Side-chain changes in a minibinder against a UPF0033 protein

The target was a UPF0033 domain-containing protein from Psychrosphaera, or possibly one domain of it.

Target sequence: MNSVYQFDARGLTCPLAFVLVKQQLLKKSTKSFVLDDDITLKNFVSYLKSENISFEQSVQGSDFNVEILD

Starting minibinder: QNFNLNDDDDDDEIREILKELSEHFSENAEQILDERGEDEARRWFDKFMRDARKQLRKLLDENGSEGARELIRDVIEAFEREFREIIRKRR

Computed backbone of the complex, before any changes:
Amino acid sequence: MNSVYQFDARGLTCPLAFVLVKQQLLKKSTKSFVLDDDITLKNFVSYLKSENISFEQSVQGSDFNVEILD
Amino acid sequence: QNFNLNDDDDDDEIREILKELSEHFSENAEQILDERGEDEARRWFDKFMRDARKQLRKLLDENGSEGARELIRDVIEAFEREFREIIRKRR
């Protein structure tokens, strides 16, 4: 396995960051995301939960990682 | 008309992004202005516009049309007008 593509939305604020990560998930089947905006994380996690999409999240300093499961 | 020859998901992606940005723009701008003040709202707006232009240009370069380019320009100009109105109404 070479590398797992991760969409990097750090440095982007809402609503741009949220709109882009959602499009990556839905249109590009992207499964790994890094964010640095609290509001974007809250909105993305809420979206994933509302769609019953399994995910894991973690915090590394000011960065948030979100990984889509299955 | 040649819709079928150039009809792919890239223009639809651009239109969907613009639609969602337009649906959220004023609410986010008003919230930041109300909660954090005019200076922070201006910093947010400048950064949002710079980043939005960059991301949308990237999508255009991949497989955009002249129609999509014009739509982006129109929406970006509308955001500028909307932001000025939001600031003016709050004074």

All structures and binding effects here came from computation, and none was measured.

Candidate 1. We begin with L59R, in the binder's second helix, where the leucine had no steady contact with the target. The change was predicted to diminish binding sharply, so the starting design remained the parent. The arginine made no steady contact either, yet the binder docked differently. Perhaps the leucine supported the binder's own fold, which a charged side chain could disturb.

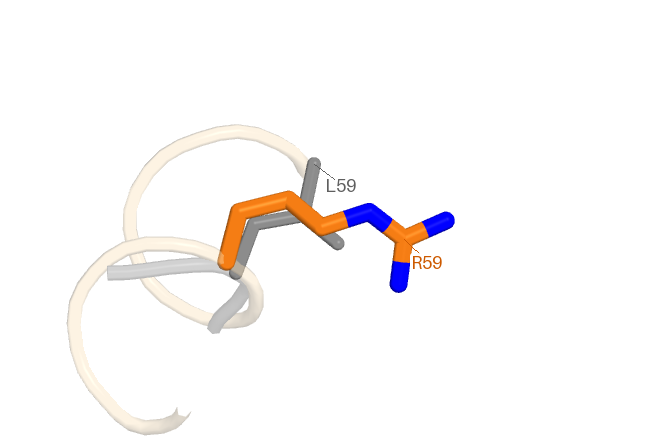
L59R, with no target residue near enough to draw; close-ups show the old side chain in gray, the new one in orange and target residues in blue. The close-ups each come from a single predicted structure, whose polar contacts are dashed; some don't hold up in repeat predictions, and the text doesn't count them.

Candidate 2. K47A shortened a second-helix lysine that hydrogen-bonded to the backbone of target G11. Predicted binding fell steeply, and the model could not place the binder reliably. Alanine has neither the reach nor the amino group of lysine, so it probably left this target loop without a useful partner.

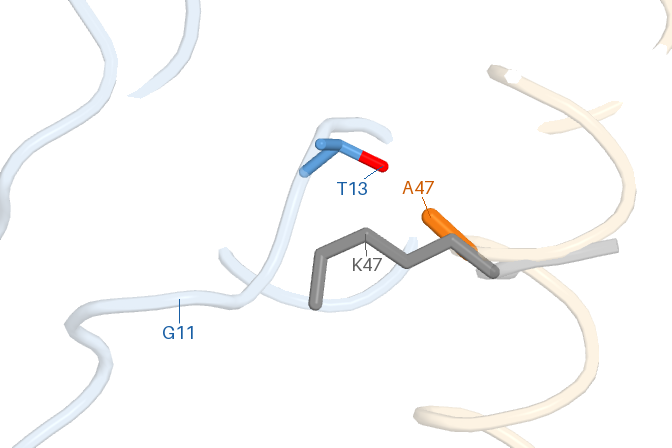
K47A beside target G11 and T13.

Candidate 3. In the first helix, N28E replaced an asparagine resting against target P15. Binding was predicted to stay about the same, and the parent was kept. The glutamate still lay against P15, suggesting that this contact could be made by either polar side chain.

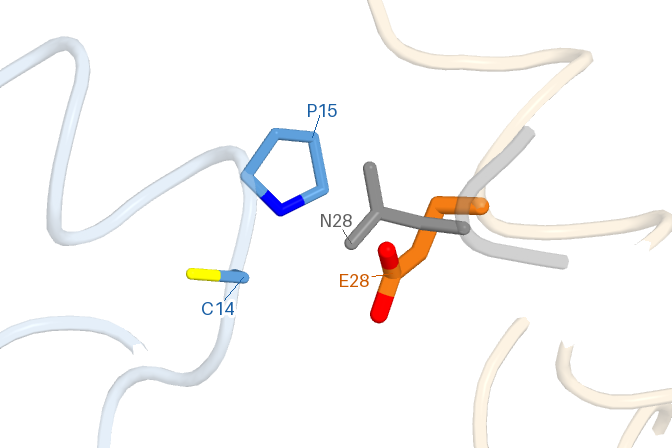
N28E with target C14 and P15.

Candidate 4. F48W enlarged a second-helix phenylalanine that packed against target P15 and L16. This was predicted to diminish binding greatly, and no dependable complex emerged. Tryptophan is also aromatic, but the hydrophobic patch may have required the particular shape of the smaller ring.

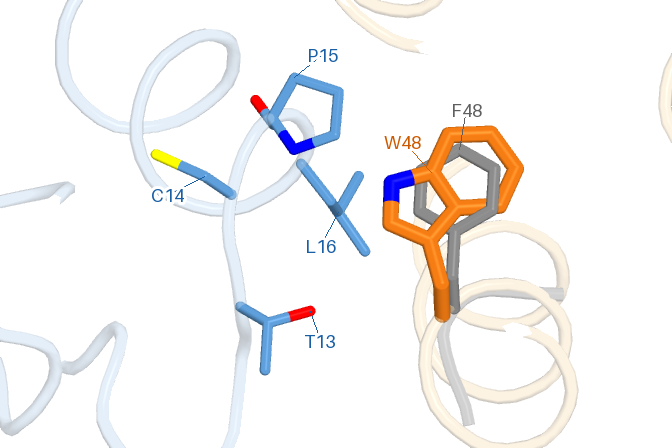
F48W near target T13, C14, P15 and L16.

Candidate 5. The first-helix glutamate changed in E20P lay against target V19 and formed a salt bridge with target K22. The prediction was for much diminished binding, with the binder's position left uncertain. Proline removes the negative charge and also interrupts a helix's backbone hydrogen bonds, and either effect could have contributed.

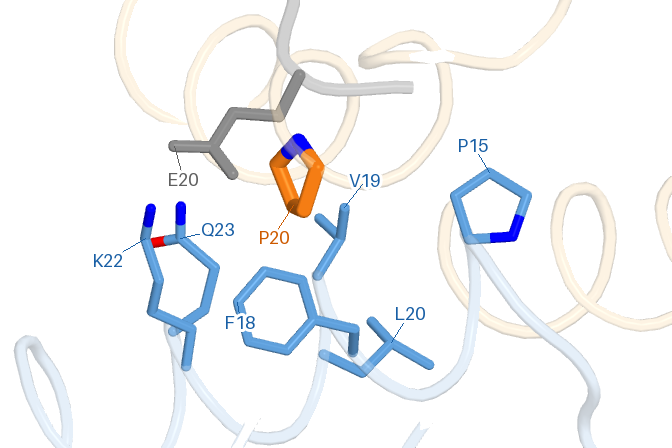
E20P facing target F18, V19, K22 and Q23.

Candidate 6. L21Y put tyrosine in place of a first-helix leucine nestled among target P15, L16 and V19. A large drop in predicted binding followed, and the model found no convincing arrangement. A rigid ring tipped with a hydroxyl was probably a poor match for this close, nonpolar site.

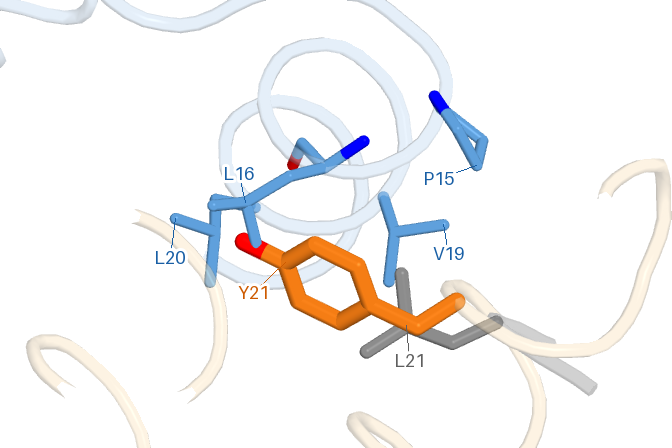
L21Y with target P15, L16, V19 and L20.

Candidate 7. W44L exchanged a second-helix tryptophan that made hydrogen bonds to target T13 and the backbone of target C14. Leucine here was predicted to diminish binding severely, and the docking became unreliable. It kept the hydrophobic character, but the broad ring and its NH donor were gone, and the target loop likely needed one or both.

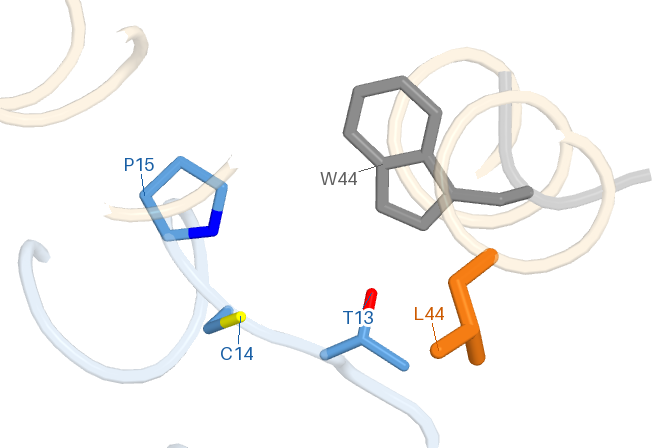
W44L beside target T13, C14 and P15.

Candidate 8. N2P altered a loop asparagine near the binder's N-terminus that had no lasting contact with the target. The change was predicted to boost binding, and this candidate became the parent. The proline had no steady target contact either, although binder N28 now also touched target C14. Proline might have stiffened the terminus, but the contacts did not explain the gain.

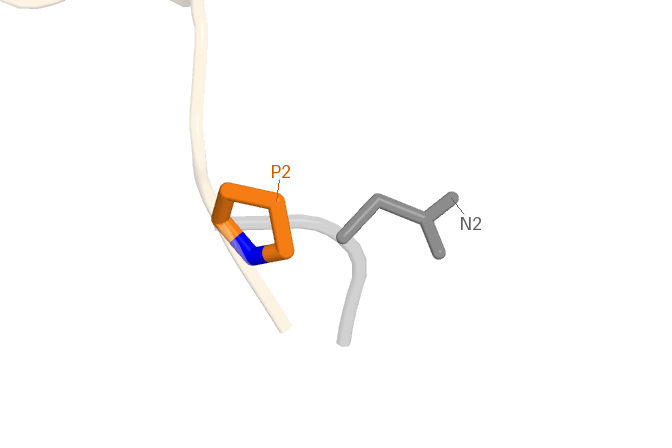
N2P, with no target residue close enough to be shown.

Candidate 9. W44M was made in the parent carrying N2P, where the tryptophan leaned on target T13 and hydrogen-bonded to the backbone of target C14. Predicted binding was far weaker, and no trustworthy placement was found. Methionine is flexible, but like leucine it offers neither a flat ring nor a side-chain donor, which probably accounted for both results.

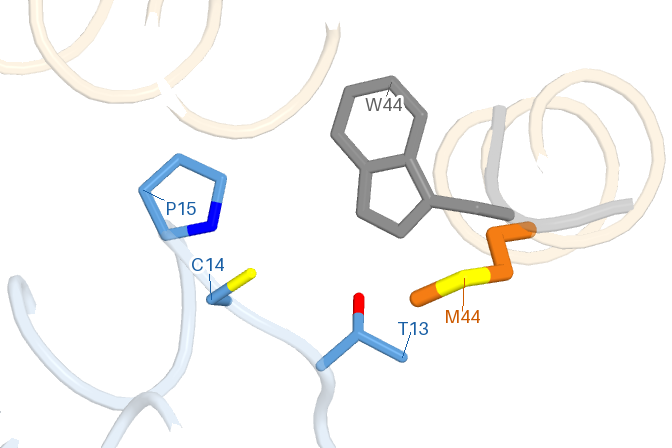
W44M near target T13, C14 and P15.

Candidate 10. L21F returned to the binder leucine that sat against target P15, L16 and V19. Phenylalanine was predicted to diminish binding plainly, though less than tyrosine had in the earlier parent. It reached the same target residues. Elsewhere, binder I32 met target I39 and binder W44 packed against target C14, while binder E13 lost its contact with target Q23. The ring apparently fitted only with some adjustment of the interface, and the added contacts did not make up for it.

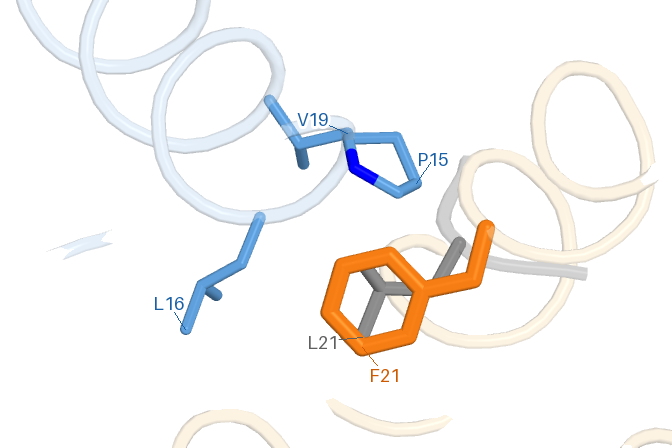
L21F among target P15, L16 and V19.

Candidate 11. E20R reversed the charge of the binder glutamate that touched target V19 and paired with target K22. The model predicted greatly diminished binding and could not settle on a complex. Arginine suits a helix well, so the likelier cause was the lost salt bridge, with a positive charge now facing the target's lysine.

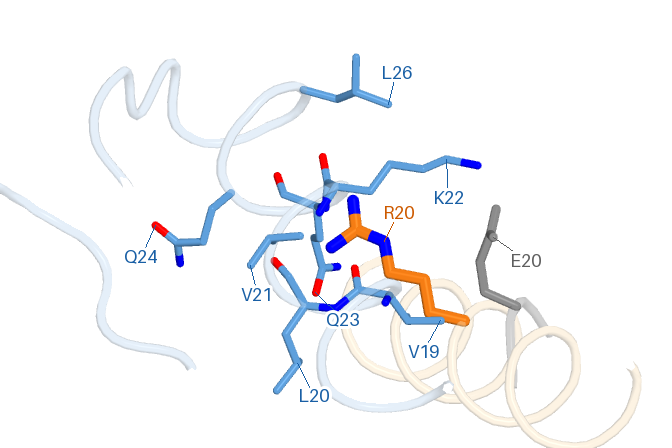
E20R with target V19, K22, Q23 and their neighbors.

Candidate 12. K47W replaced the binder lysine that, in this parent, hydrogen-bonded to the backbone of target G11 and lay along target T13. Binding was predicted to diminish drastically, and the binder had no well-defined position. With both a small and a bulky replacement faring poorly, the site seemed to prefer a slender, flexible chain with a polar tip.

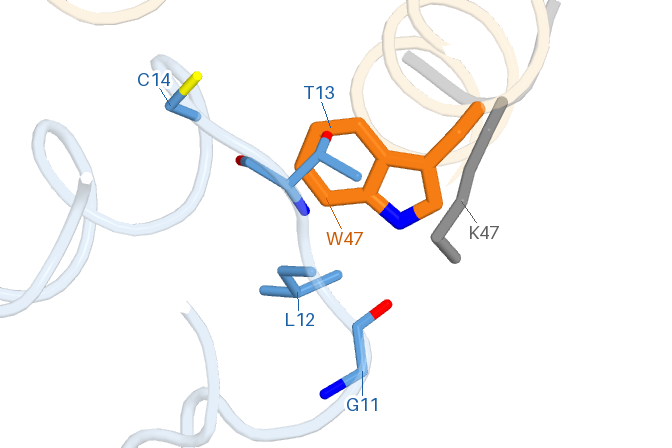
K47W beside target G11, L12, T13 and C14.

Candidate 13. F48L removed the binder's aromatic ring from target P15 and L16. The result was a large predicted loss of binding. Even so, the leucine touched both residues and target T13 as well, and binder E13 gained a backbone hydrogen bond with target Q23. The contacts alone did not account for the loss; perhaps leucine filled the space less snugly than phenylalanine.

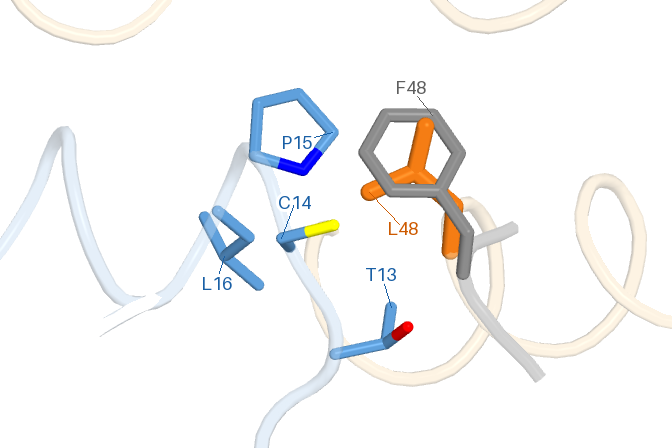
F48L with target T13, C14, P15 and L16.

Candidate 14. E20K placed lysine where the binder glutamate had met target V19 and bridged to target K22. This was predicted to diminish binding heavily, leaving the docking in doubt. Proline, arginine and lysine had all removed the acid, which pointed to the charge pairing with K22 as the shared loss.

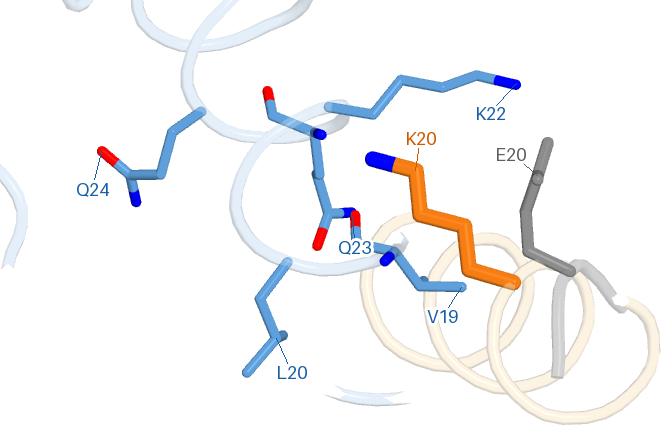
E20K facing target V19, K22 and Q23.

Candidate 15. L21A trimmed the binder leucine in contact with target P15, L16 and V19 down to a methyl group. Predicted binding dropped a long way, and no credible complex formed. Alanine probably left a gap where the aromatic rings had been too bulky, making leucine the best fit among those tried.

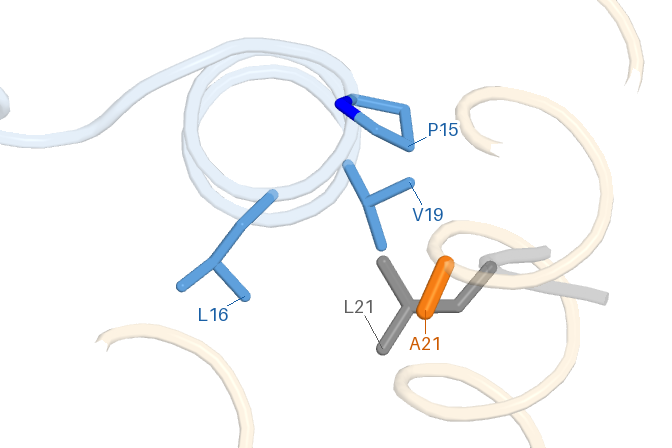
L21A near target P15, L16 and V19.

Candidate 16. F48W was tried again, now alongside N2P, with the parent's phenylalanine still against target P15 and L16. As before, it was predicted to diminish binding sharply, and the binder could not be placed with confidence. Taken with the leucine result, this suggested a site closely matched to phenylalanine in size and shape.

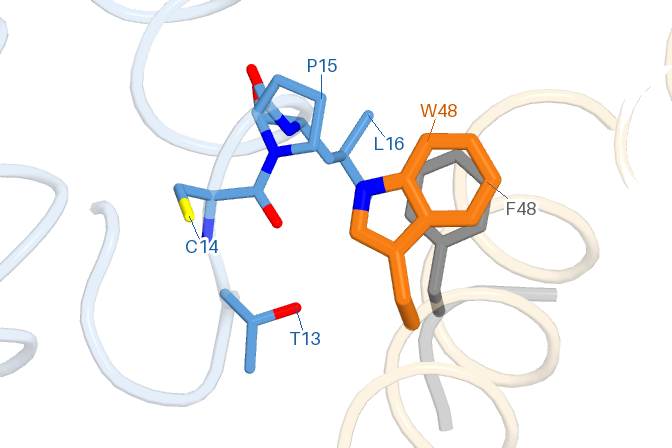
F48W beside target T13, C14, P15 and L16.

Candidate 17. D51Q swapped a second-helix aspartate that rested on target L12 for a longer, neutral amide. It was predicted to boost binding greatly, and the candidate became the parent. The glutamine kept the L12 contact and added hydrogen bonds to the backbone of target G11 and T13, while binder I32 came against target I39. Glutamine can donate hydrogen bonds where charged aspartate can only accept them, so it likely complemented the loop's backbone better. Removing a charge beside a leucine may also have helped.

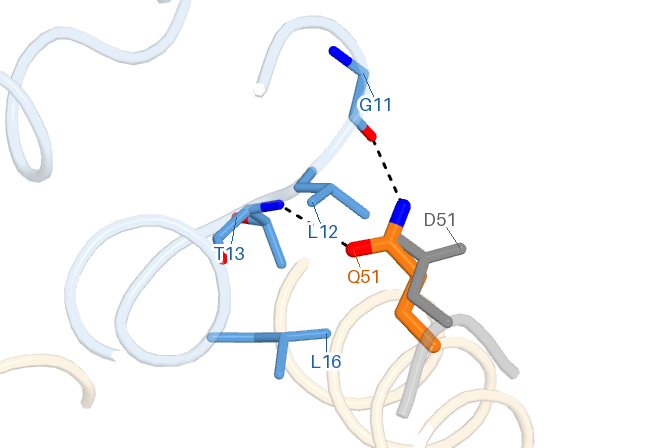
D51Q with target G11, L12, T13 and L16.

The best design overall was candidate 17, which carried N2P and D51Q. It had a confidently modelled interface and was predicted to bind far better than the starting design.

Final sequence: QPFNLNDDDDDDEIREILKELSEHFSENAEQILDERGEDEARRWFDKFMRQARKQLRKLLDENGSEGARELIRDVIEAFEREFREIIRKRR

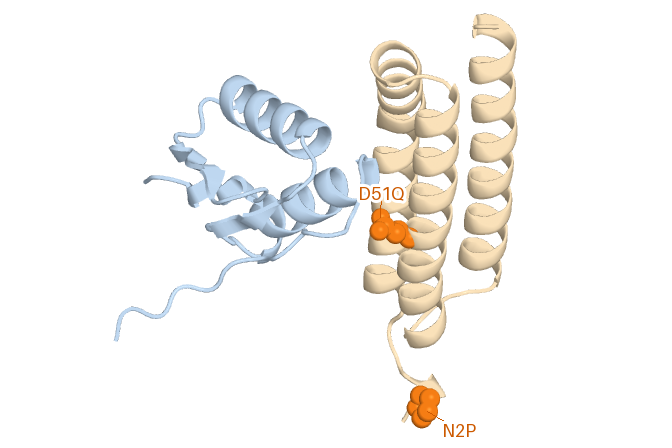
The final complex, with the target in pale blue, the binder in pale orange and the side chains that differ from the start as orange spheres.

So what did this target want? At the hydrophobic patch formed by target P15, L16 and V19, the predictions favored a close fit from binder L21 and F48. Along the target loop from G11 to C14, they favored side chains able to donate hydrogen bonds: tryptophan at binder position 44, lysine at 47 and glutamine at 51. In the final model, W44 and Q51 bonded to that loop's backbone, while K47 lay against target T13. Opposite target K22, the preference was for an acid, binder E20.

Around this center, binder position 28 accepted asparagine or glutamate, and proline at position 2 helped for reasons that remained unclear. The final model also paired binder E16 with target K27 and binder R36 with target D38, and set binder Q31 and I32 against target I39, but those positions were never varied.

The predictions argued against larger or smaller side chains at binder positions 21 and 48, a positive charge or proline at 20, leucine or methionine at 44, and alanine or tryptophan at 47. They also favored keeping binder L59 over arginine, even though it made no steady contact with the target.